Substitutions in a minibinder against a Holophagales matrixin family metalloprotease

Target sequence: MLHRCPSALLATLSAALLVASSSREAAALEPGPAVRVDPSFGPRVAAAVADAARRLEAPSCALVLSDFQDSQTGLTLAESLAATGRTASEHVESLWFRGASRLRPFAGRRVFAFTMPASTVVYLCREDLLRIQNQPRLLTAIVLHEVLHTLGLRDDHPSSVAITERVLERCF

Starting binder sequence: MSEEEKKRILKEMGEELAIALDPGNSDDPDEQIEKIKKQLGVPDLSEEELKYIRKLLEDNKRHKR

Predicted starting complex, target first:
Amino acid sequence: MLHRCPSALLATLSAALLVASSSREAAALEPGPAVRVDPSFGPRVAAAVADAARRLEAPSCALVLSDFQDSQTGLTLAESLAATGRTASEHVESLWFRGASRLRPFAGRRVFAFTMPASTVVYLCREDLLRIQNQPRLLTAIVLHEVLHTLGLRDDHPSSVAITERVLERCF
Amino acid sequence: MSEEEKKRILKEMGEELAIALDPGNSDDPDEQIEKIKKQLGVPDLSEEELKYIRKLLEDNKRHKR
Repeated sequence: MLHRCPSALLATLSAALLVASSSREAAALEPGPAVRVDPSFGPRVAAAVADAARRLEAPSCALVLSDFQDSQTGLTLAESLAATGRTASEHVESLWFRGASRLRPFAGRRVFAFTMPASTVVYLCREDLLRIQNQPRLLTAIVLHEVLHTLGLRDDHPSSVAITERVLERCF
Repeated sequence: MSEEEKKRILKEMGEELAIALDPGNSDDPDEQIEKIKKQLGVPDLSEEELKYIRKLLEDNKRHKR
């Protein structure tokens, strides 16, 4: 396995697990998260995505979208969201959350999640998330952080730590 | 959430990254890969790593807003 984020081995395992997990997830009776979450994560990641969606509708948390800009377009994240025609919660619920392993070369750091700016796919690094699955607020903070990247936010200014600090200030 | 919990979360996410991989503005996959390599600080990637990153770039094209 090259890295813990998608590999030939993970793809083979994921195909088998996805079929089994999808069958169980599809059979769940709870009002499910209306989100596209890899079923192999079970309910805690889906709950964190739903929690992030709900929090972003609150006025204090929504202000985080005005704190930051997409440096490529010059728009705030709020303006980028408005251009989609979706509410914040609709945007979060439209995203794909896929299992991945961290990329080896993150300079010896571990990675919970990554995406590309303005993408609708968030990759969640499975092995790192298993370690924290009993920390629902940490999971929600990770999801909120990545949602900002899906609206065009980059890490080069402000830093990833500064982004997290603002998420914690506004949304928790 | 307590200030202690916020500090712990900030430390955890500061040591384990939630990041944006930036392929830049080019539509050329080779230029996108070179920008990602520079961002990650790796001069070369194995064939398996390249295949993985190409798959991520393909997924991104299908899921770009």

The site centered on the metalloprotease's H145, E146 and H149 and the neighboring strand, A113 to T115, which paired with a short binder strand around I19. The binder's first helix lay against target L138, I142 and L168, its second reached F106, and its third crossed F114, M116 and Y123. Below, residues numbered up to 65 are the binder's, and all higher numbers are the target's.

All structures and binding outcomes here were predictions drawn from modeled interfaces, and none was measured. Each variant was built on and compared with the parent, meaning the best design up to that point.

The first variant combined E16->W and S46->T. E16 had only grazed target R110 and F112, and S46 had made no consistent contact. The predicted outcome for binding was a large improvement. W16 lay against R110, F112, D128 and R131, while T46 just brushed R104. The broad indole ring, suited to both aromatic and arginine neighbors, was the likelier contributor, though neither substitution was tested alone. Both were carried forward into the new parent.

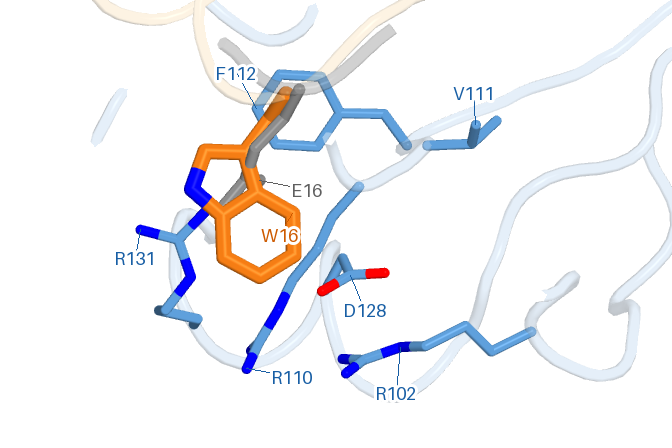
E16->W beside target R110, F112, D128 and R131, with the old side chain in gray, the new one in orange and target residues in blue. Only one of the repeated predictions is pictured each time, with dashes for its possible hydrogen bonds; a bond that most other predictions lack is treated as absent in the text.

E5->R and L40->D replaced a first-helix salt bridge partner of target R137 and a second-helix leucine resting on L103 and F106. Compared with the parent, the pair was predicted to reduce affinity sharply. The model could not place this binder reliably. Either an arginine facing R137 or a carboxylate on a hydrophobic patch could have been responsible. The parent was kept.

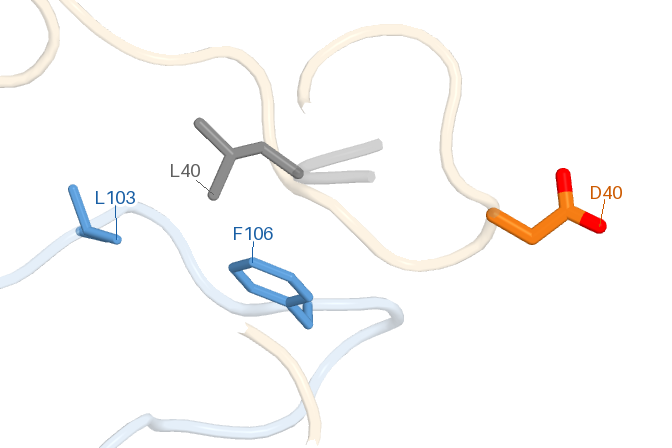
L40->D near target L103 and F106, overlaid on the parent's pose.

M1->I and I19->D came next. M1 had touched target R137 and F172. I19, in the binder's strand, had contacted F106, V111 and F114 and made backbone hydrogen bonds with A113, T115 and E146. Honestly, this mutant looked like a long step backward in the prediction. I1 kept the methionine's partners, but D19 lost the hydrophobic contacts, held only the bond to T115 and sat near the like charge of D155. That pointed to position 19, without isolating it.

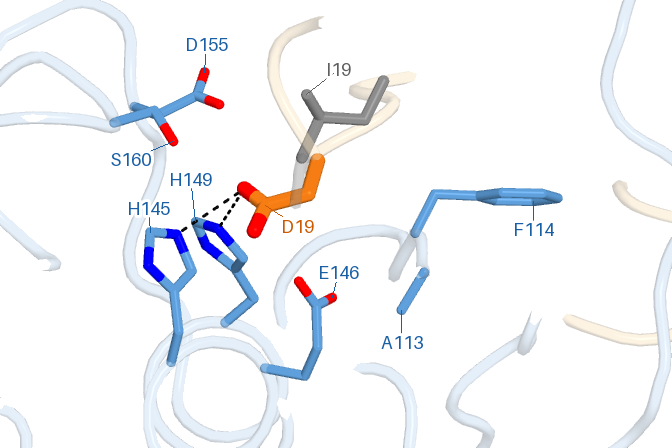
I19->D among target A113, F114, E146 and D155, with the parent overlaid on the variant's pose.

A single change was made in the strand, A18->F. The alanine had sat against target H145, its backbone hydrogen bonded to H145 and S160. The modeled outcome was a decline. F18 reached F112, A113, I142 and H145, but those backbone bonds disappeared, as did the ones from I19 to E146 and from A20 to H149. The ring probably gained its contacts by unseating the strand.

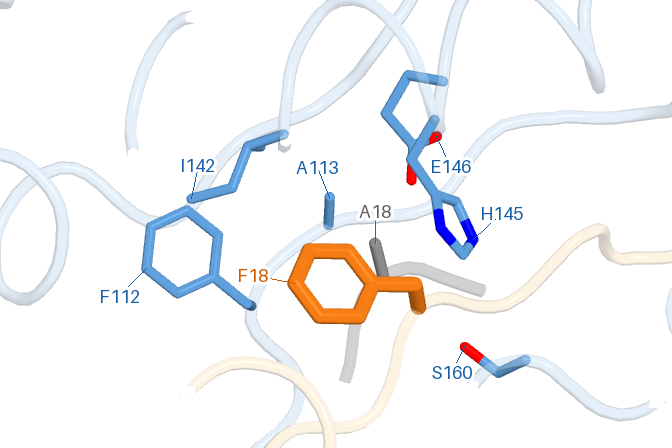
A18->F among target F112, A113, I142 and H145.

Q39->R altered a second-helix glutamine that had leaned on target F106. Relative to the parent, it was predicted to weaken binding greatly. No dependable complex emerged, so contacts could not explain the loss.

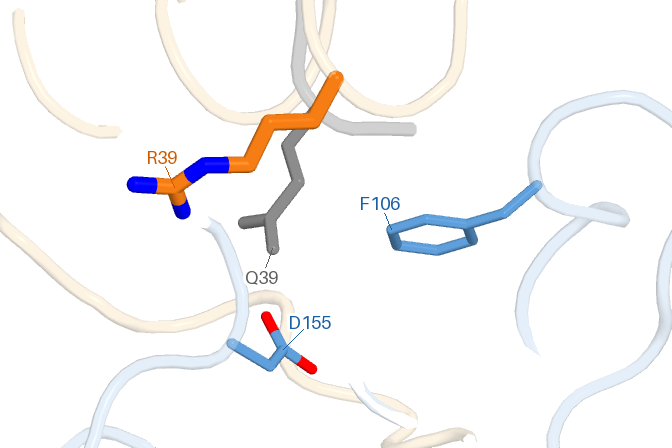
Q39->R with target F106 and D155, overlaid on the parent's pose.

D22->P replaced an aspartate just past the strand, which had touched target P117 and formed a salt bridge with R154. This mutant looked like a major setback for predicted binding, and its placement was uncertain. Proline removes the charge and restricts the backbone, and either effect could have disturbed this loop.

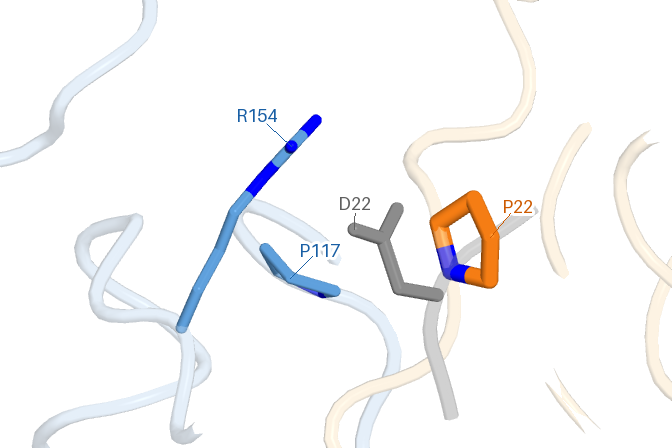
D22->P beside target P117 and R154.

Two helices were changed together with M13->E and L56->P. M13 had nestled among target L138, A141, I142, H145 and T164, and L56 had covered F114 and Y123. The computed outcome for binding was a decline. E13 left the hydrophobic pocket to hydrogen bond with S160 and T164, while P56 touched M116 and Y123 but no longer F114. The emptied pocket and a proline within a helix were both plausible costs.

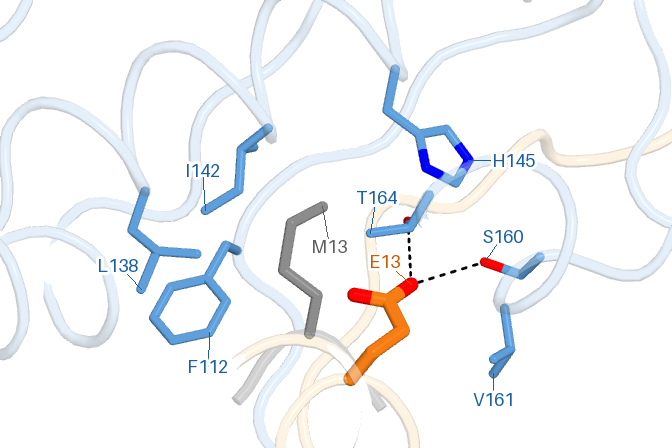
M13->E among target L138, I142, H145, S160 and T164.

L21->K changed the leucine at the strand's end, which had contacted target L103, F114 and M116 and paired its backbone with T115. Against the parent, it was predicted to lower affinity severely. The model found no convincing arrangement, plausibly because this nonpolar surface needed a hydrophobic partner and offered nothing to offset a charge.

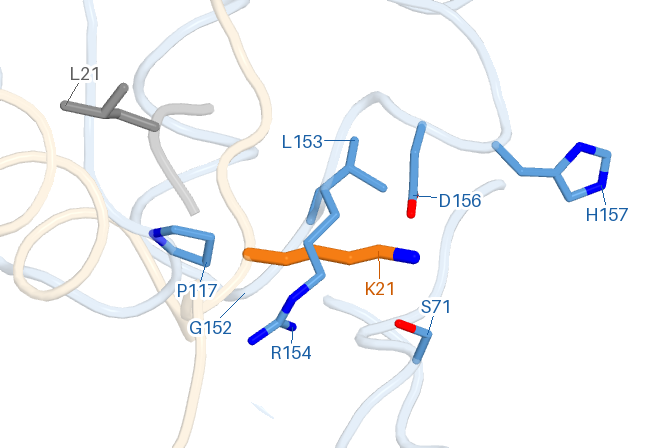
L21->K with target P117, L153, R154 and D156, overlaid on the parent's pose.

E15->Q and D22->I paired a loop position that had only skimmed target R109 and R110 with the aspartate bridging to R154. In the model, this mutant looked like a big step backward. Q15 remained as peripheral as the glutamate, and I22 still touched P117 and R154 but could form no salt bridge. With the pose retained, the missing charge pair was the most visible explanation, although E15->Q could not be cleared.

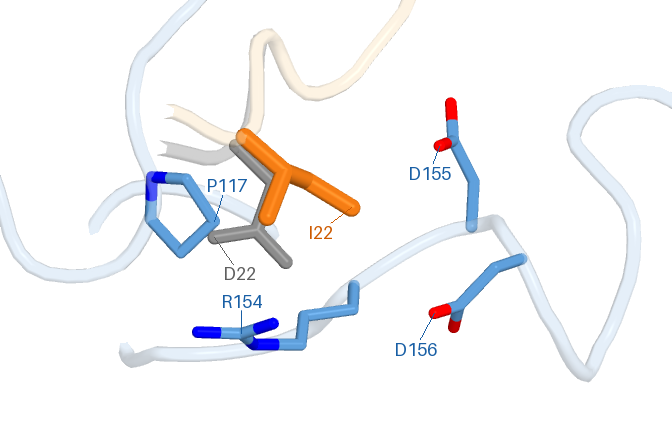
D22->I near target P117, R154, D155 and D156.

The same positions were changed with E15->Q and D22->M, again replacing the marginal glutamate and the partner of target R154. The predicted outcome was a steep decline, this time without a trustworthy pose. Methionine is flexible and unbranched, so the result fitted a need for charge at 22 better than a problem peculiar to the shape of proline or isoleucine.

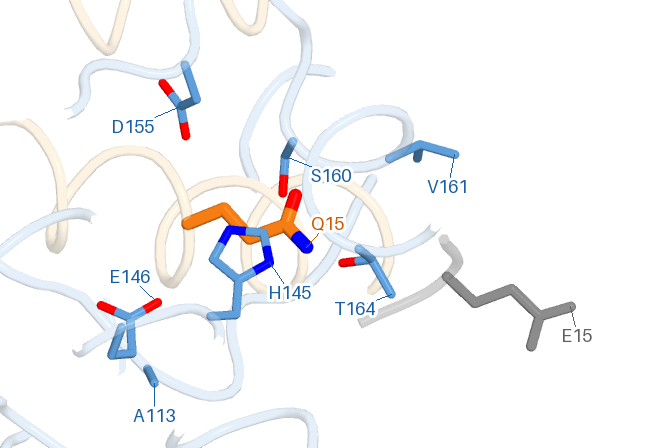
E15->Q with target H145, S160, V161 and T164, overlaid on the parent's pose.

E49->Y and H63->F both fell in the third helix. E49 had formed a salt bridge with target R104, and H63 had touched W96 and V121 while hydrogen bonding to T120. Together they were expected to cut affinity far below the parent's. The binder's position was unresolved. Tyrosine lacks the glutamate's charge and phenylalanine lacks the histidine's polar atoms, so either might have mattered.

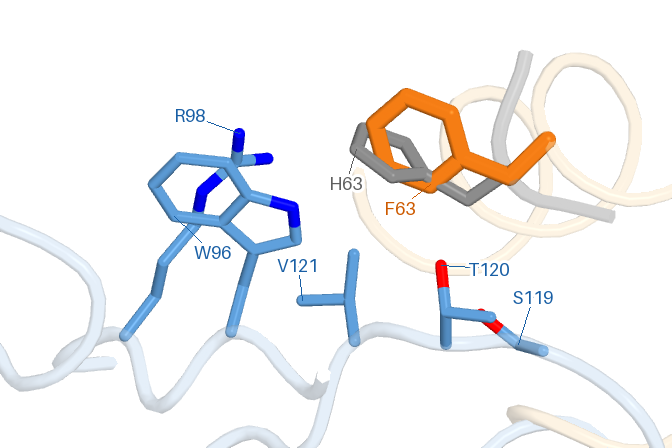
H63->F near target W96, T120 and V121, overlaid on the parent's pose.

L10->E and D22->A replaced a first-helix leucine lying on target T164, E165 and L168, along with the aspartate paired with R154. Frankly, the mutant looked far poorer in predicted binding. It yielded no reliable complex. A glutamate at 10 would probably have faced the like charge of E165, and the salt bridge at 22 was again impossible, so the blame could not be divided.

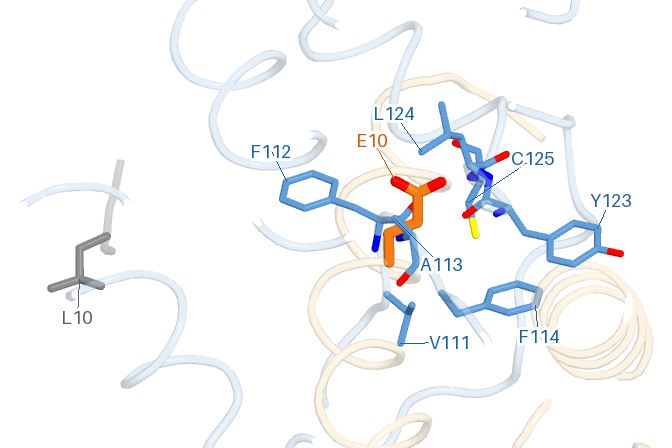
L10->E with target V111, F112, F114 and Y123, overlaid on the parent's pose.

One loop residue was changed with P23->F, where the proline had rested on target M116. The modeled outcome was a large decline. F23 still touched M116 and found no new partner. Elsewhere, M13 lost A141, and the backbone bonds from G14 to R109 and from R65 to A118 disappeared. Local contacts did not explain the size of the loss, though the proline may have been holding the loop in shape.

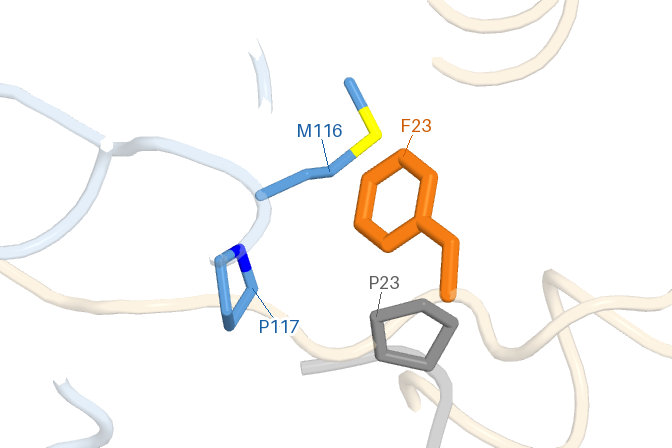
P23->F beside target M116 and P117.

Q39->A and L57->A shortened side chains that had touched target F106 and M116, respectively. Compared with the parent, they were predicted to reduce affinity greatly. No credible pose was obtained. Lost packing, against the target or within the binder, was a reasonable guess, but it could not be assigned to either position.

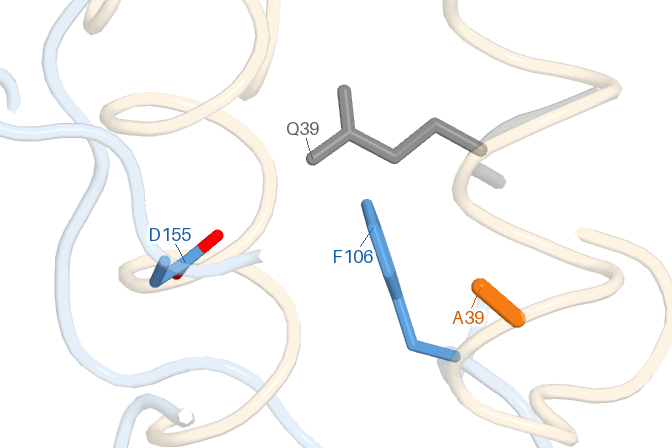
Q39->A with target F106 and D155, overlaid on the parent's pose.

L21->A and K64->Q changed the leucine covering target L103, F114 and M116 and a lysine that had hardly reached A118. The prediction made this mutant look like a serious step backward, and left its docking in doubt. K64 had little contact to lose, so suspicion fell on position 21. Taken with the lysine result, this suggested that the position needed hydrophobic bulk as well as neutrality.

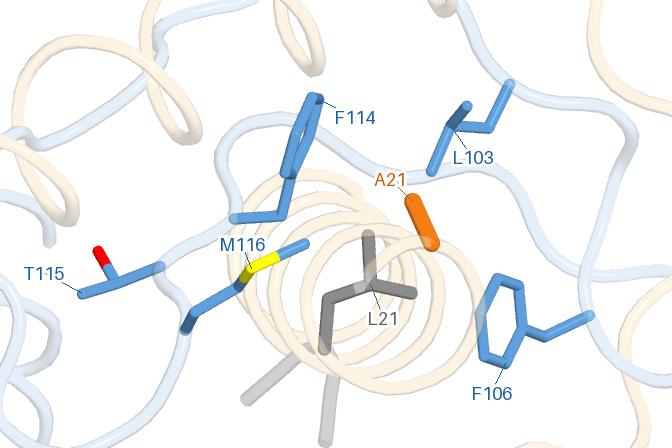
L21->A among target L103, F106, F114 and M116, overlaid on the parent's pose.

Two leucines were changed with L10->V and L40->Q. The first had contacted target T164, E165 and L168, and the second L103 and F106. The computed outcome was a large decline. V10 reached only E165, Q40 made no lasting contact, and the binder shifted, losing the backbone bond from A18 to H145. A shorter side chain on one flank and a polar one on the other probably loosened its seating.

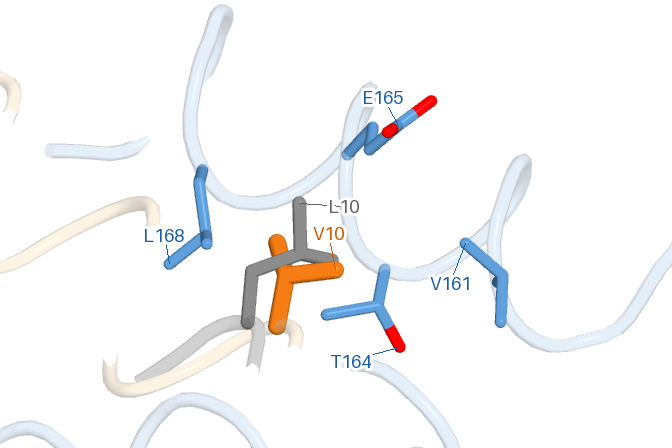
L10->V near target V161, T164, E165 and L168.

L40->V and L57->F kept both positions hydrophobic, where the leucines had met target L103 and F106, and M116, respectively. The pair was predicted to bind much more weakly than the parent, and the model settled on no clear complex. Shape may have mattered as well as hydrophobicity, since valine is shorter and less suited to helices and phenylalanine is bulkier. The two effects were not separable.

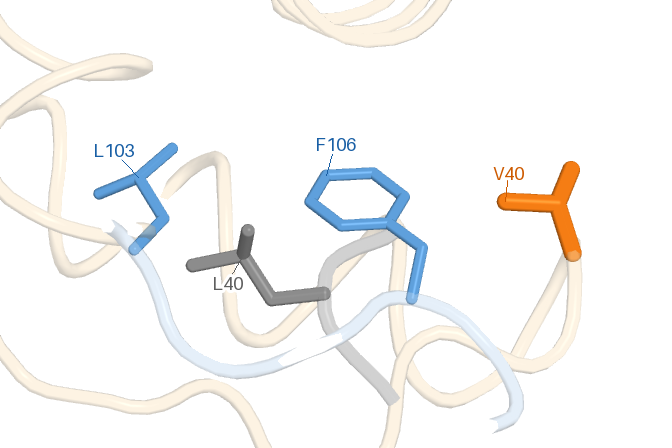
L40->V near target L103 and F106, overlaid on the parent's pose.

L17->G removed a side chain just before the strand. The leucine had touched target R109 and made backbone hydrogen bonds with R110 and F112. This mutant looked like an improvement in predicted binding. G17 bonded instead with the backbones of F112 and A113, and the neighborhood rearranged. E12 gained a salt bridge with R110, E15 reached S160 and V161, and W16 moved from R110 and F112 to R109 and V111. Glycine's flexibility probably let the loop enter the strand pairing more comfortably. The substitution was kept.

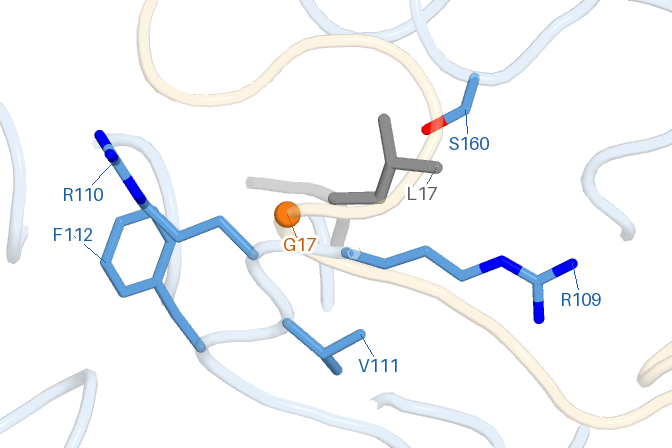
L17->G beside target R109, R110, V111 and F112.

The best design overall carried E16->W, L17->G and S46->T. Its predicted binding was far better than that of the starting binder, and its interface was modeled with confidence.

Final binder sequence: MSEEEKKRILKEMGEWGAIALDPGNSDDPDEQIEKIKKQLGVPDLTEEELKYIRKLLEDNKRHKR

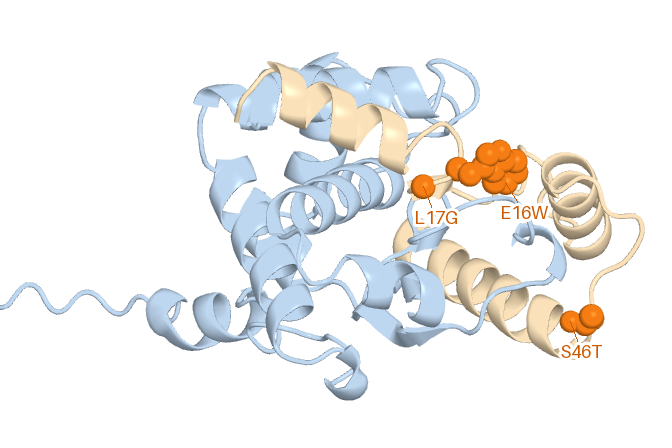
The whole final complex, with the target in pale blue, the binder in pale orange and the side chains that differ from the start as orange spheres.

The predictions favored a binder whose residues 17 to 21 paired backbone to backbone with target F112 to T115. That segment did best with glycine at 17, a small alanine at 18 beside H145, and hydrophobic I19 and L21 against F114 and its neighbors. Tryptophan at 16 appeared to suit the loop from R109 to F112, though it was only tested together with T46. Beyond the strand, the predictions favored aspartate at 22 for the salt bridge with R154, and proline at 23 against M116.

On the flanks, they favored keeping L10 near L168, M13 in the pocket formed by L138 and I142, L40 by the P105 and F106 region, and L56 and L57 over F114 and M116. The acidic E5 and E49 complemented R137 and R104. These preferences came from paired substitutions and were less certain, while Q39 seemed worth retaining for reasons the contacts left unclear. The predictions argued against putting charge on the hydrophobic patches, shortening the leucines that covered them, neutralizing position 22, or placing a bulky ring at 18 or 23.